# Fitting a minibinder to an aromatic patch on a restriction endonuclease subunit

Aromatic rings on a protein surface offer plenty to bury, but they are bulky and rigid, and a partner has to fit around them while satisfying the polar groups nearby. That was the problem at this site on a bacterial restriction endonuclease subunit S, approached here with a 67-residue minibinder.

Target sequence: MKLGDICTITSSKRIFASDYVDVGIPFYRSKEIIEKNRGEEVSSPLYISEEKFDVIKSKFGVPSKDDILLTSVGTIGIPYQVQSSDNFYFKDGNLTWLKDFTKSINPRFIYYFISNSFFRTYLNSICIGSSQAALKIFKTE

Starting binder: QTFREVFEEFNDPEIREMIEELREIYGEDQMKVFFKLMDPFYRDQGPEEAEKFLEEFLEEALREAKQ

Here is the predicted structure of the unmutated complex.
Amino acid sequence: MKLGDICTITSSKRIFASDYVDVGIPFYRSKEIIEKNRGEEVSSPLYISEEKFDVIKSKFGVPSKDDILLTSVGTIGIPYQVQSSDNFYFKDGNLTWLKDFTKSINPRFIYYFISNSFFRTYLNSICIGSSQAALKIFKTE
Amino acid sequence: QTFREVFEEFNDPEIREMIEELREIYGEDQMKVFFKLMDPFYRDQGPEEAEKFLEEFLEEALREAKQ
Repeated sequence: MKLGDICTITSSKRIFASDYVDVGIPFYRSKEIIEKNRGEEVSSPLYISEEKFDVIKSKFGVPSKDDILLTSVGTIGIPYQVQSSDNFYFKDGNLTWLKDFTKSINPRFIYYFISNSFFRTYLNSICIGSSQAALKIFKTE
Repeated sequence: QTFREVFEEFNDPEIREMIEELREIYGEDQMKVFFKLMDPFYRDQGPEEAEKFLEEFLEEALREAKQ
């Protein structure tokens, strides 16, 4: 069984630096996801305009409750399960987005599978330097 | 040899009891998914590492479920 058999494995749409604003919707990188995983306050986040966020949301969708974001470049294998109170977008290339879990799957179960320290060590051993490599660990029969 | 097949040969009653508790909470289908997701890890890392993975997973999942 592959992880892609029970959810969609994807990424965000690219946001350019010219789209950043001083006040708006939080735009997270791996740093911010690691902070949220630890229960810390997000320090010095980037922002995008509400208008930009709404366009992305209507055309492509945004992270919603029970989706999982996974760090996939640099510090690899840190998960964050999206809360109902969250309202954010995130940087392409650094985070992997797990969404659309089949109804028979509790996302909390998958969170504990991914957050396992032995799984994280294994993931780092096979996925260093590539988010696509991280996706491939679940495609082999 | 799948992880499930090896685990059934490994007769640890404490681990089996934890699995049965978790199966009651999450259901049979969740446990089947877990064992199938373990297969790549088991094939690459071997039975000792897979058992350590299993123990940590069970402890964390049961701790939350019993709160």

The target presented Phe109, Tyr112, Phe113, Phe118, Phe119 and Tyr122 on helices, bordered by loop residues including Met1, Ser104, Asn106 and Asn116. The binder met them mainly with its third and fourth helices.

In each round, a script mutated the template, meaning the best binder so far. All structures and outcomes here are a model's predictions, and none was verified by measurement.

## Round 1: Gln30Tyr + Glu64Asp

The binder's Gln30 hydrogen-bonded to the target backbone at Ser104 and Asn106, while Glu64 formed a salt bridge with Arg108 and a hydrogen bond with Tyr112. The model flagged the variant as probably far looser than the template, with no reliable placement on the target. A rigid ring may have been unable to replace the amide's backbone bonds, though the shortened acid could also have contributed.

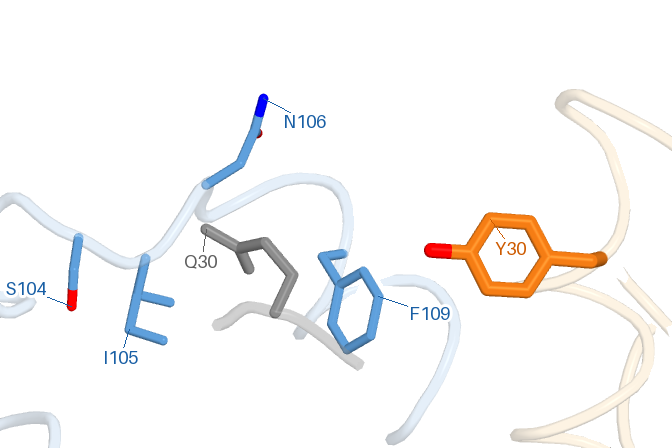
Gln30Tyr, overlaid on the template's pose, by target Ser104, Ile105, Asn106 and Phe109, with the old side chain gray, the new one orange and the target blue. Throughout, dashed lines are the polar contacts of just the one model drawn; the text goes by what most predictions agree on, which may be fewer bonds.

## Round 2: Val33Met + Leu37Tyr + Gln45Leu + Glu56Asp

Val33 and Leu37 both touched the target's Met1, Gln45 met Tyr122, and Glu56 hydrogen-bonded to Ser117. Modeling suggested that the binder lost much of its affinity, and no dependable pose emerged. Two larger side chains may have crowded Met1, and aspartate may have fallen short of Ser117.

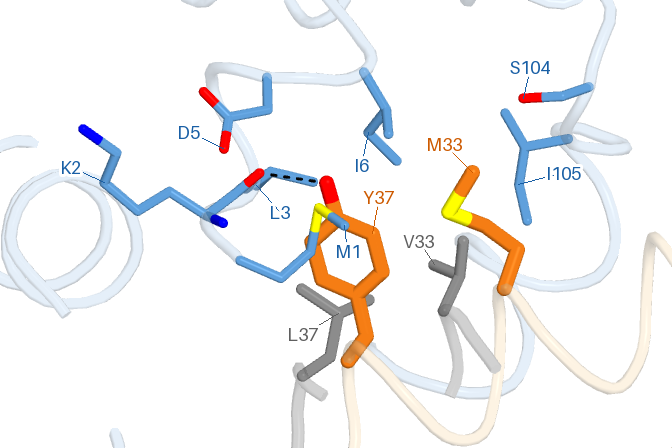
Leu37Tyr and Val33Met near target Met1, Leu3, Ile6 and Ile105.

## Round 3: Leu37Tyr + Pro40Val + Gln45Trp + Phe53His

Leu37 lay against the target's Met1 and Phe113, Pro40 grazed Tyr122, and Gln45 rested on it. Phe53 sat among Phe113, Phe118 and Phe119. The predicted effect was much weaker binding, with the complex left uncertain. Polar histidine seemed a poor match for that aromatic cluster, but it was only one suspect among four.

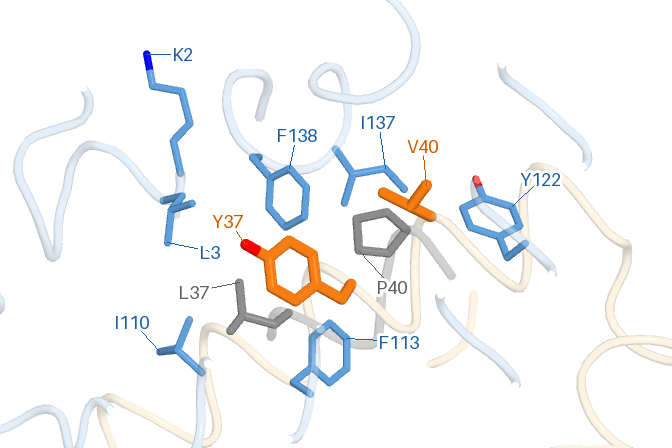
Leu37Tyr and Pro40Val near target Lys2, Leu3, Phe113 and Tyr122.

## Round 4: Tyr26Phe + Phe34Met + Leu37Glu + Glu56His

Tyr26 and Phe34 flanked the target's Phe109, Leu37 touched Met1 and Phe113, and Glu56 bonded to Ser117. The model's guess was that these mutations greatly weakened binding, and it found no convincing pose. Burying glutamate among nonpolar side chains would be costly, which may explain part of the loss.

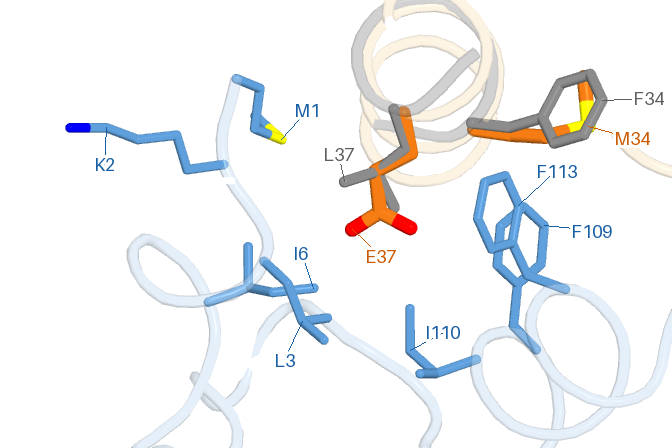
Leu37Glu and Phe34Met, overlaid on the template's pose, near target Met1, Phe109 and Phe113.

## Round 5: Gln30Gly + Phe57Tyr

Gln30 gripped the backbone of the target's Ser104–Asn106 loop, and Phe57 nestled against Phe109, Tyr112 and Phe113. The variant showed poorer predicted binding. Tyr57 kept those neighbors and added a hydrogen bond to the Phe109 backbone, but Gly30 lost the loop bonds and only brushed Phe109. The missing amide plausibly cost more than the hydroxyl returned.

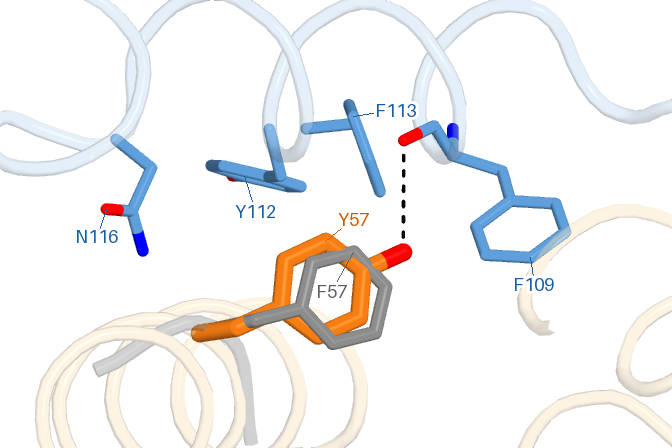
Phe57Tyr beside target Phe109, Tyr112, Phe113 and Asn116.

## Round 6: Lys36Tyr + Phe53Ser

Lys36 leaned on the target's Met1, while Phe53 occupied the space beside Phe113, Phe118 and Phe119. This pair came out of the model as probably far looser than the template, without a trustworthy pose. Serine is small and polar, so it likely left those rings uncovered, although the tyrosine's share was unknown.

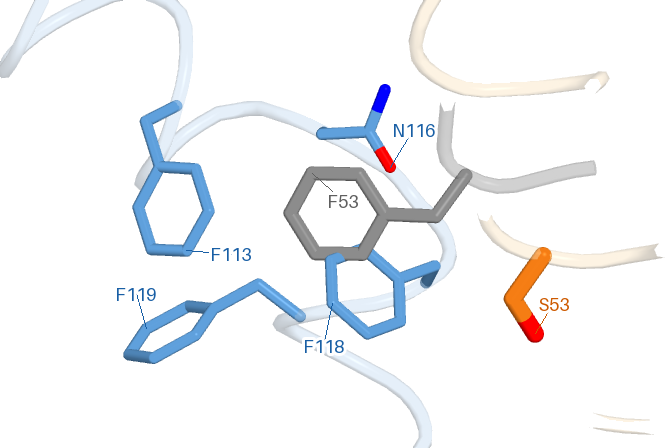
Phe53Ser among target Phe113, Asn116, Phe118 and Phe119.

## Round 7: Asp44Ser + Phe57Ala

Asp44 touched the target's Tyr122, and Phe57 contacted Phe109, Tyr112 and Phe113. Modeling suggested a large loss of affinity and could not settle where the binder sat. Tyrosine at 57 had preserved the ring contacts, whereas alanine probably left a hollow in the middle of the interface.

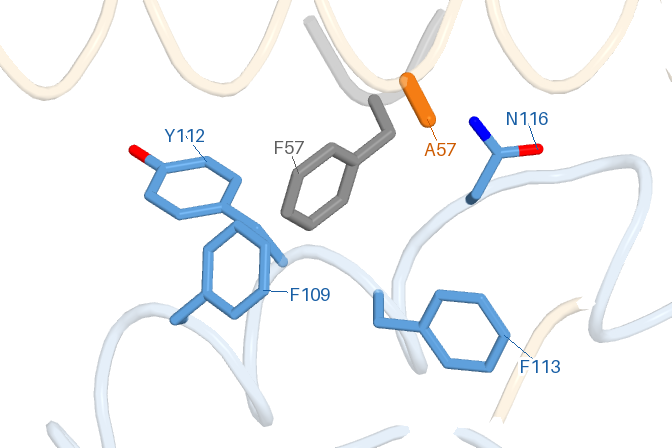
Phe57Ala beside target Phe109, Tyr112 and Phe113.

## Round 8: Gln30Leu + Glu56Arg

Both original residues hydrogen-bonded to the target backbone, Gln30 at Ser104 and Asn106, and Glu56 at Ser117. Binding was expected to become much weaker, and the pose was unresolved. Leucine's side chain cannot form hydrogen bonds, and arginine replaces an acceptor with donors, so both polar anchors may have gone together.

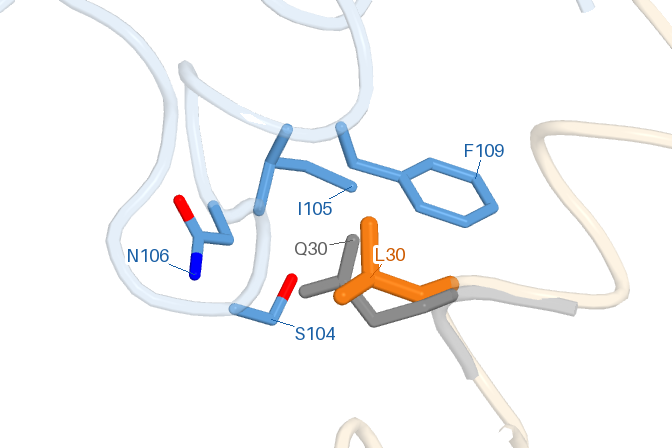
Gln30Leu beside target Ser104, Ile105, Asn106 and Phe109.

## Round 9: Pro40Phe + Asp44Ile + Phe53Ile + Glu64Tyr

Pro40 and Asp44 lay by the target's Tyr122, Phe53 met the phenylalanine cluster, and Glu64 paired with Arg108. The prediction was that these mutations sharply weakened binding, leaving no credible complex. Added hydrophobic surface apparently could not make up for removing a flat ring at 53 and a charge at 64.

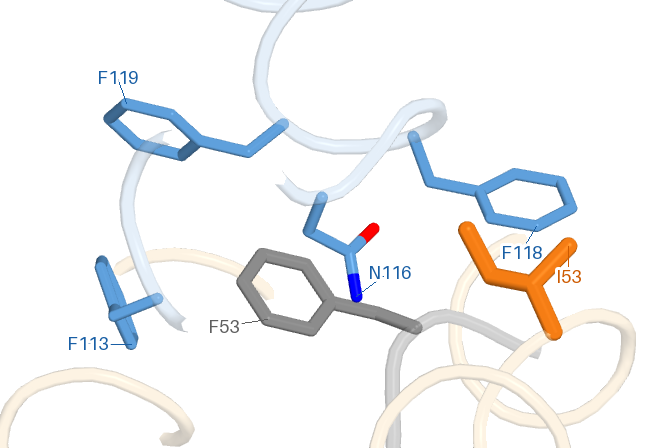
Phe53Ile, overlaid on the template's pose, among target Phe113, Phe118 and Phe119.

## Round 10: Gln45Trp + Glu56Asn

Gln45 rested on the target's Tyr122, and Glu56 bonded to both the backbone and side chain of Ser117. The variant showed poorer computed binding. Trp45 reached Thr121 as well as Tyr122, while Asn56 bonded to Asn116 and touched Phe118. The Ser117 bonds vanished, as did the binder's backbone bond from Phe53 to Asn116, suggesting that glutamate's reach and charge had helped hold this edge.

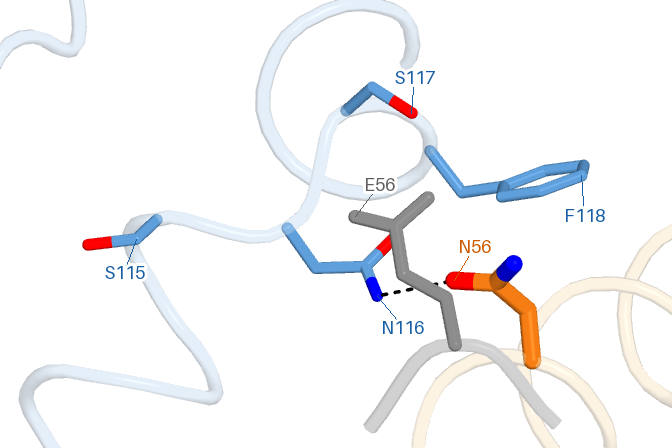
Glu56Asn beside target Asn116, Ser117 and Phe118.

## Round 11: Gln30Asn + Phe41Tyr

Gln30 bonded to the target backbone at Ser104 and Asn106, and Phe41 lay against Phe118 and Tyr122. The model flagged the variant as probably far tighter, and it became the template.

Asn30 kept the Asn106 bond and still touched Ile105 and Phe109. Tyr41 added a contact with Phe119, and the binder's Val33 reached Ile6, although a few contacts lapsed elsewhere. A shorter amide may have let the helix seat better, but the modest contact changes did not fully explain so large a gain, and neither mutation was tested alone.

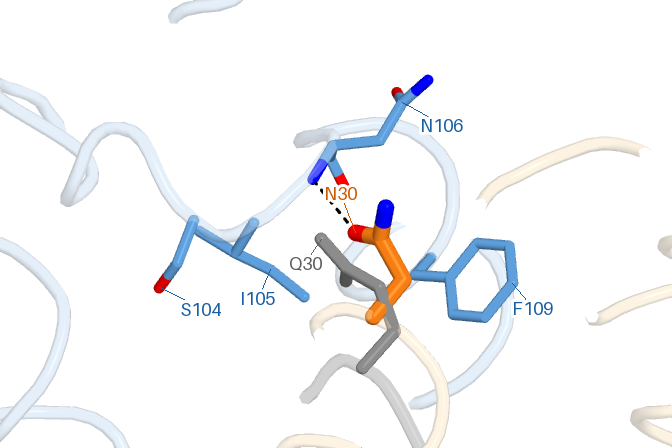
Gln30Asn beside target Ser104, Ile105, Asn106 and Phe109.

## Round 12: Leu22Ala + Tyr26Lys

In the new template, Leu22 and Tyr26 both reached from the second helix to the target's Phe109. Modeling suggested that the binder lost a great deal of affinity. Ala22 made no lasting contact, while Lys26 still touched Phe109. A methyl group and a flexible, charged chain probably shielded that ring less well than leucine and tyrosine had.

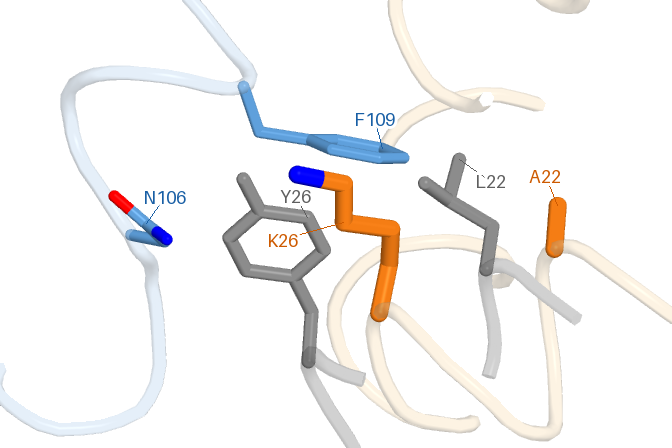
Tyr26Lys and Leu22Ala near target Asn106 and Phe109.

## Round 13: Asn30Lys + Met31Phe + Lys36Leu + Phe53Glu

Asn30 bonded to the target's Asn106 backbone, Met31 touched Phe109, Lys36 touched Met1, and Phe53 met Phe113 and Phe119. The computed result was much weaker binding, with no well-defined pose. Losing the amide at 30 and placing an acid among aromatic rings were both plausible causes.

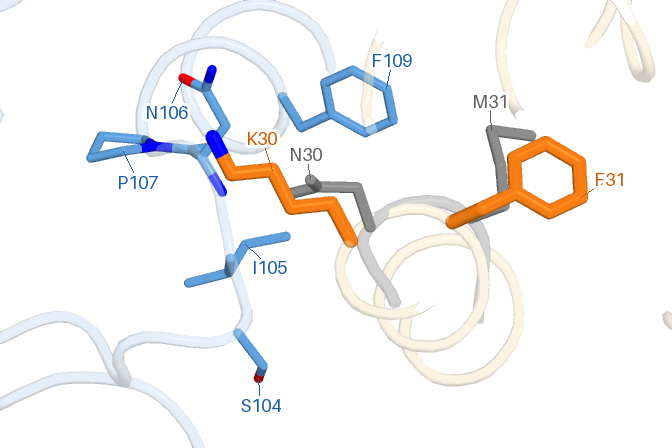
Asn30Lys and Met31Phe, overlaid on the template's pose, near target Ile105, Asn106 and Phe109.

## Round 14: Asp29Leu + Leu37Phe

Asp29 sat against the target's Ser104, and Leu37 against Met1, Lys2 and Phe113. The model's guess was that the pair greatly weakened binding. Leu29 added Ile105 and Phe37 traded Met1 for Leu3 and Ile6, but the binder's Asn30 and Val33 both lost Ile105. The new bulk may have displaced neighbors that already fitted well.

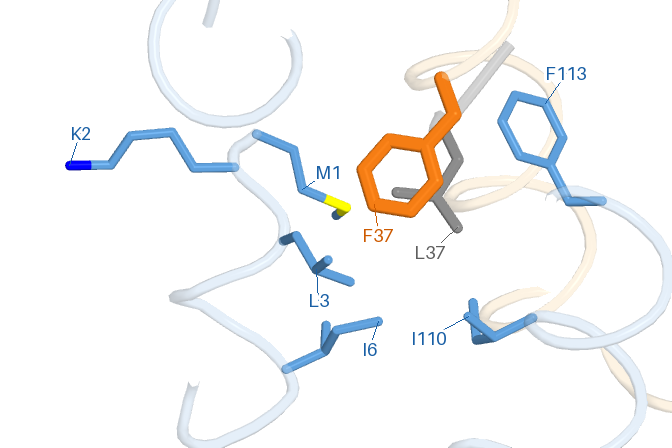
Leu37Phe near target Met1, Lys2, Leu3, Ile6 and Phe113.

## Round 15: Asn11Asp + Asn30Tyr + Val33Thr + Lys52Gln

Asn11 had no regular target contact, Asn30 bonded to the Asn106 backbone, Val33 touched Ile6 and Ile105, and Lys52 lay on Phe118. The variant showed far poorer predicted binding. Asp11 stayed off the interface and Gln52 kept Phe118, but Tyr30 retained only Phe109, and Thr33 exchanged Ile6 for Met1 and Phe109. Despite a new salt bridge from the binder's Arg43 to the target's Glu141, the loosened hold on the loop probably prevailed.

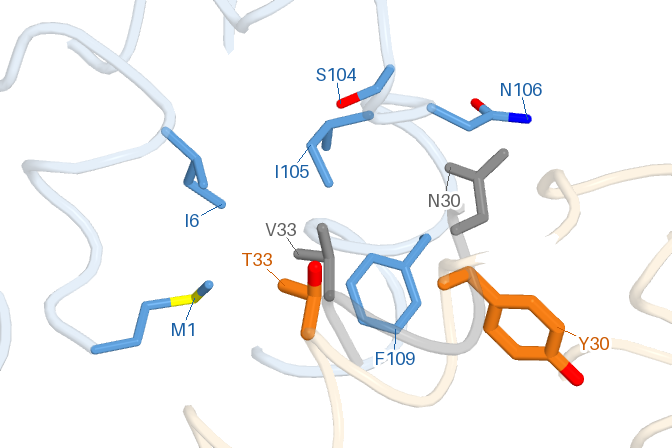
Val33Thr and Asn30Tyr near target Met1, Ile105, Asn106 and Phe109.

## Round 16: Pro40Asp + Gln45Ala + Glu49Gln + Glu64Asp

Pro40 skimmed the target's Met1, Gln45 touched Tyr122, Glu49 skimmed Phe118, and Glu64 bonded to Arg108 and Tyr112. This variant came out of the model as probably tighter than the template and replaced it.

Asp40 formed a salt bridge with Lys2, Gln49 settled against Phe118, and Ala45 left the interface. Asp64 kept both bonds, and the binder's Asn30 gained a bond to the Ser104 backbone. The new charge pair may have helped, though no mutation was isolated. Since Asp64 was tolerated here, Tyr30 looked the likelier cause of the first round's loss.

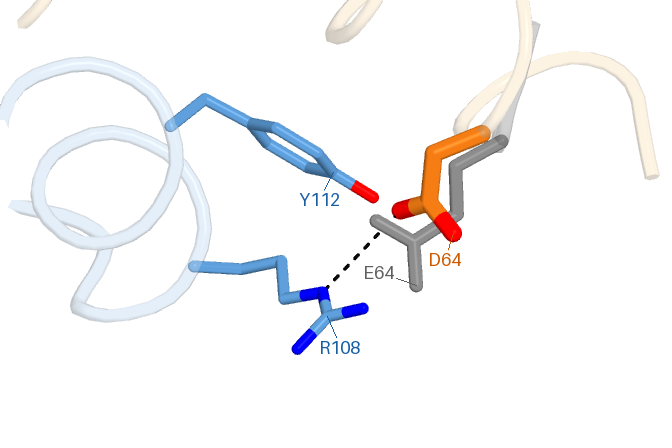
Glu64Asp beside target Arg108 and Tyr112.

## The resulting design

The best design overall carried Gln30Asn + Phe41Tyr from round 11 and Pro40Asp + Gln45Ala + Glu49Gln + Glu64Asp from round 16. It was predicted to bind far better than the starting binder, with a confidently modeled interface.

Final binder: QTFREVFEEFNDPEIREMIEELREIYGEDNMKVFFKLMDDYYRDAGPEQAEKFLEEFLEEALRDAKQ

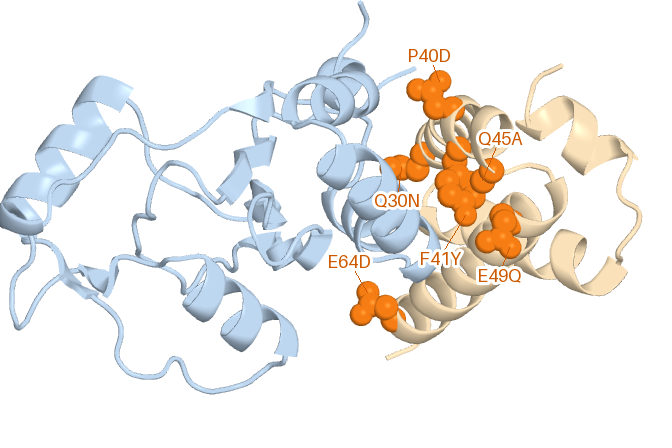
The whole final complex, with the target pale blue, the binder pale orange and side chains that differ from the start shown as orange spheres.

## What this target wants

The predictions favored an aromatic center, with the binder's Phe34, Phe53 and Phe57 covering the target's rings around Phe113, and Tyr41 meeting Phe118 and Tyr122. Leu22 and Tyr26 helped enclose Phe109, while the compact Val33 and Leu37 suited the target's N-terminal residues.

At the rim, the model favored specific polar partners: a short amide at binder position 30 for the Ser104–Asn106 backbone, glutamate at 56 for Ser117, and acids at 40 and 64 for Lys2 and Arg108.

Mutations always came in groups, so the warnings are inferences. The predictions argued against removing the rings at 53 or 57, putting a ring or an acid at 37, replacing Glu56, or giving up the amide at 30. Extra bulk that made new contacts did not pay when established hydrogen bonds or close packing were lost along with it.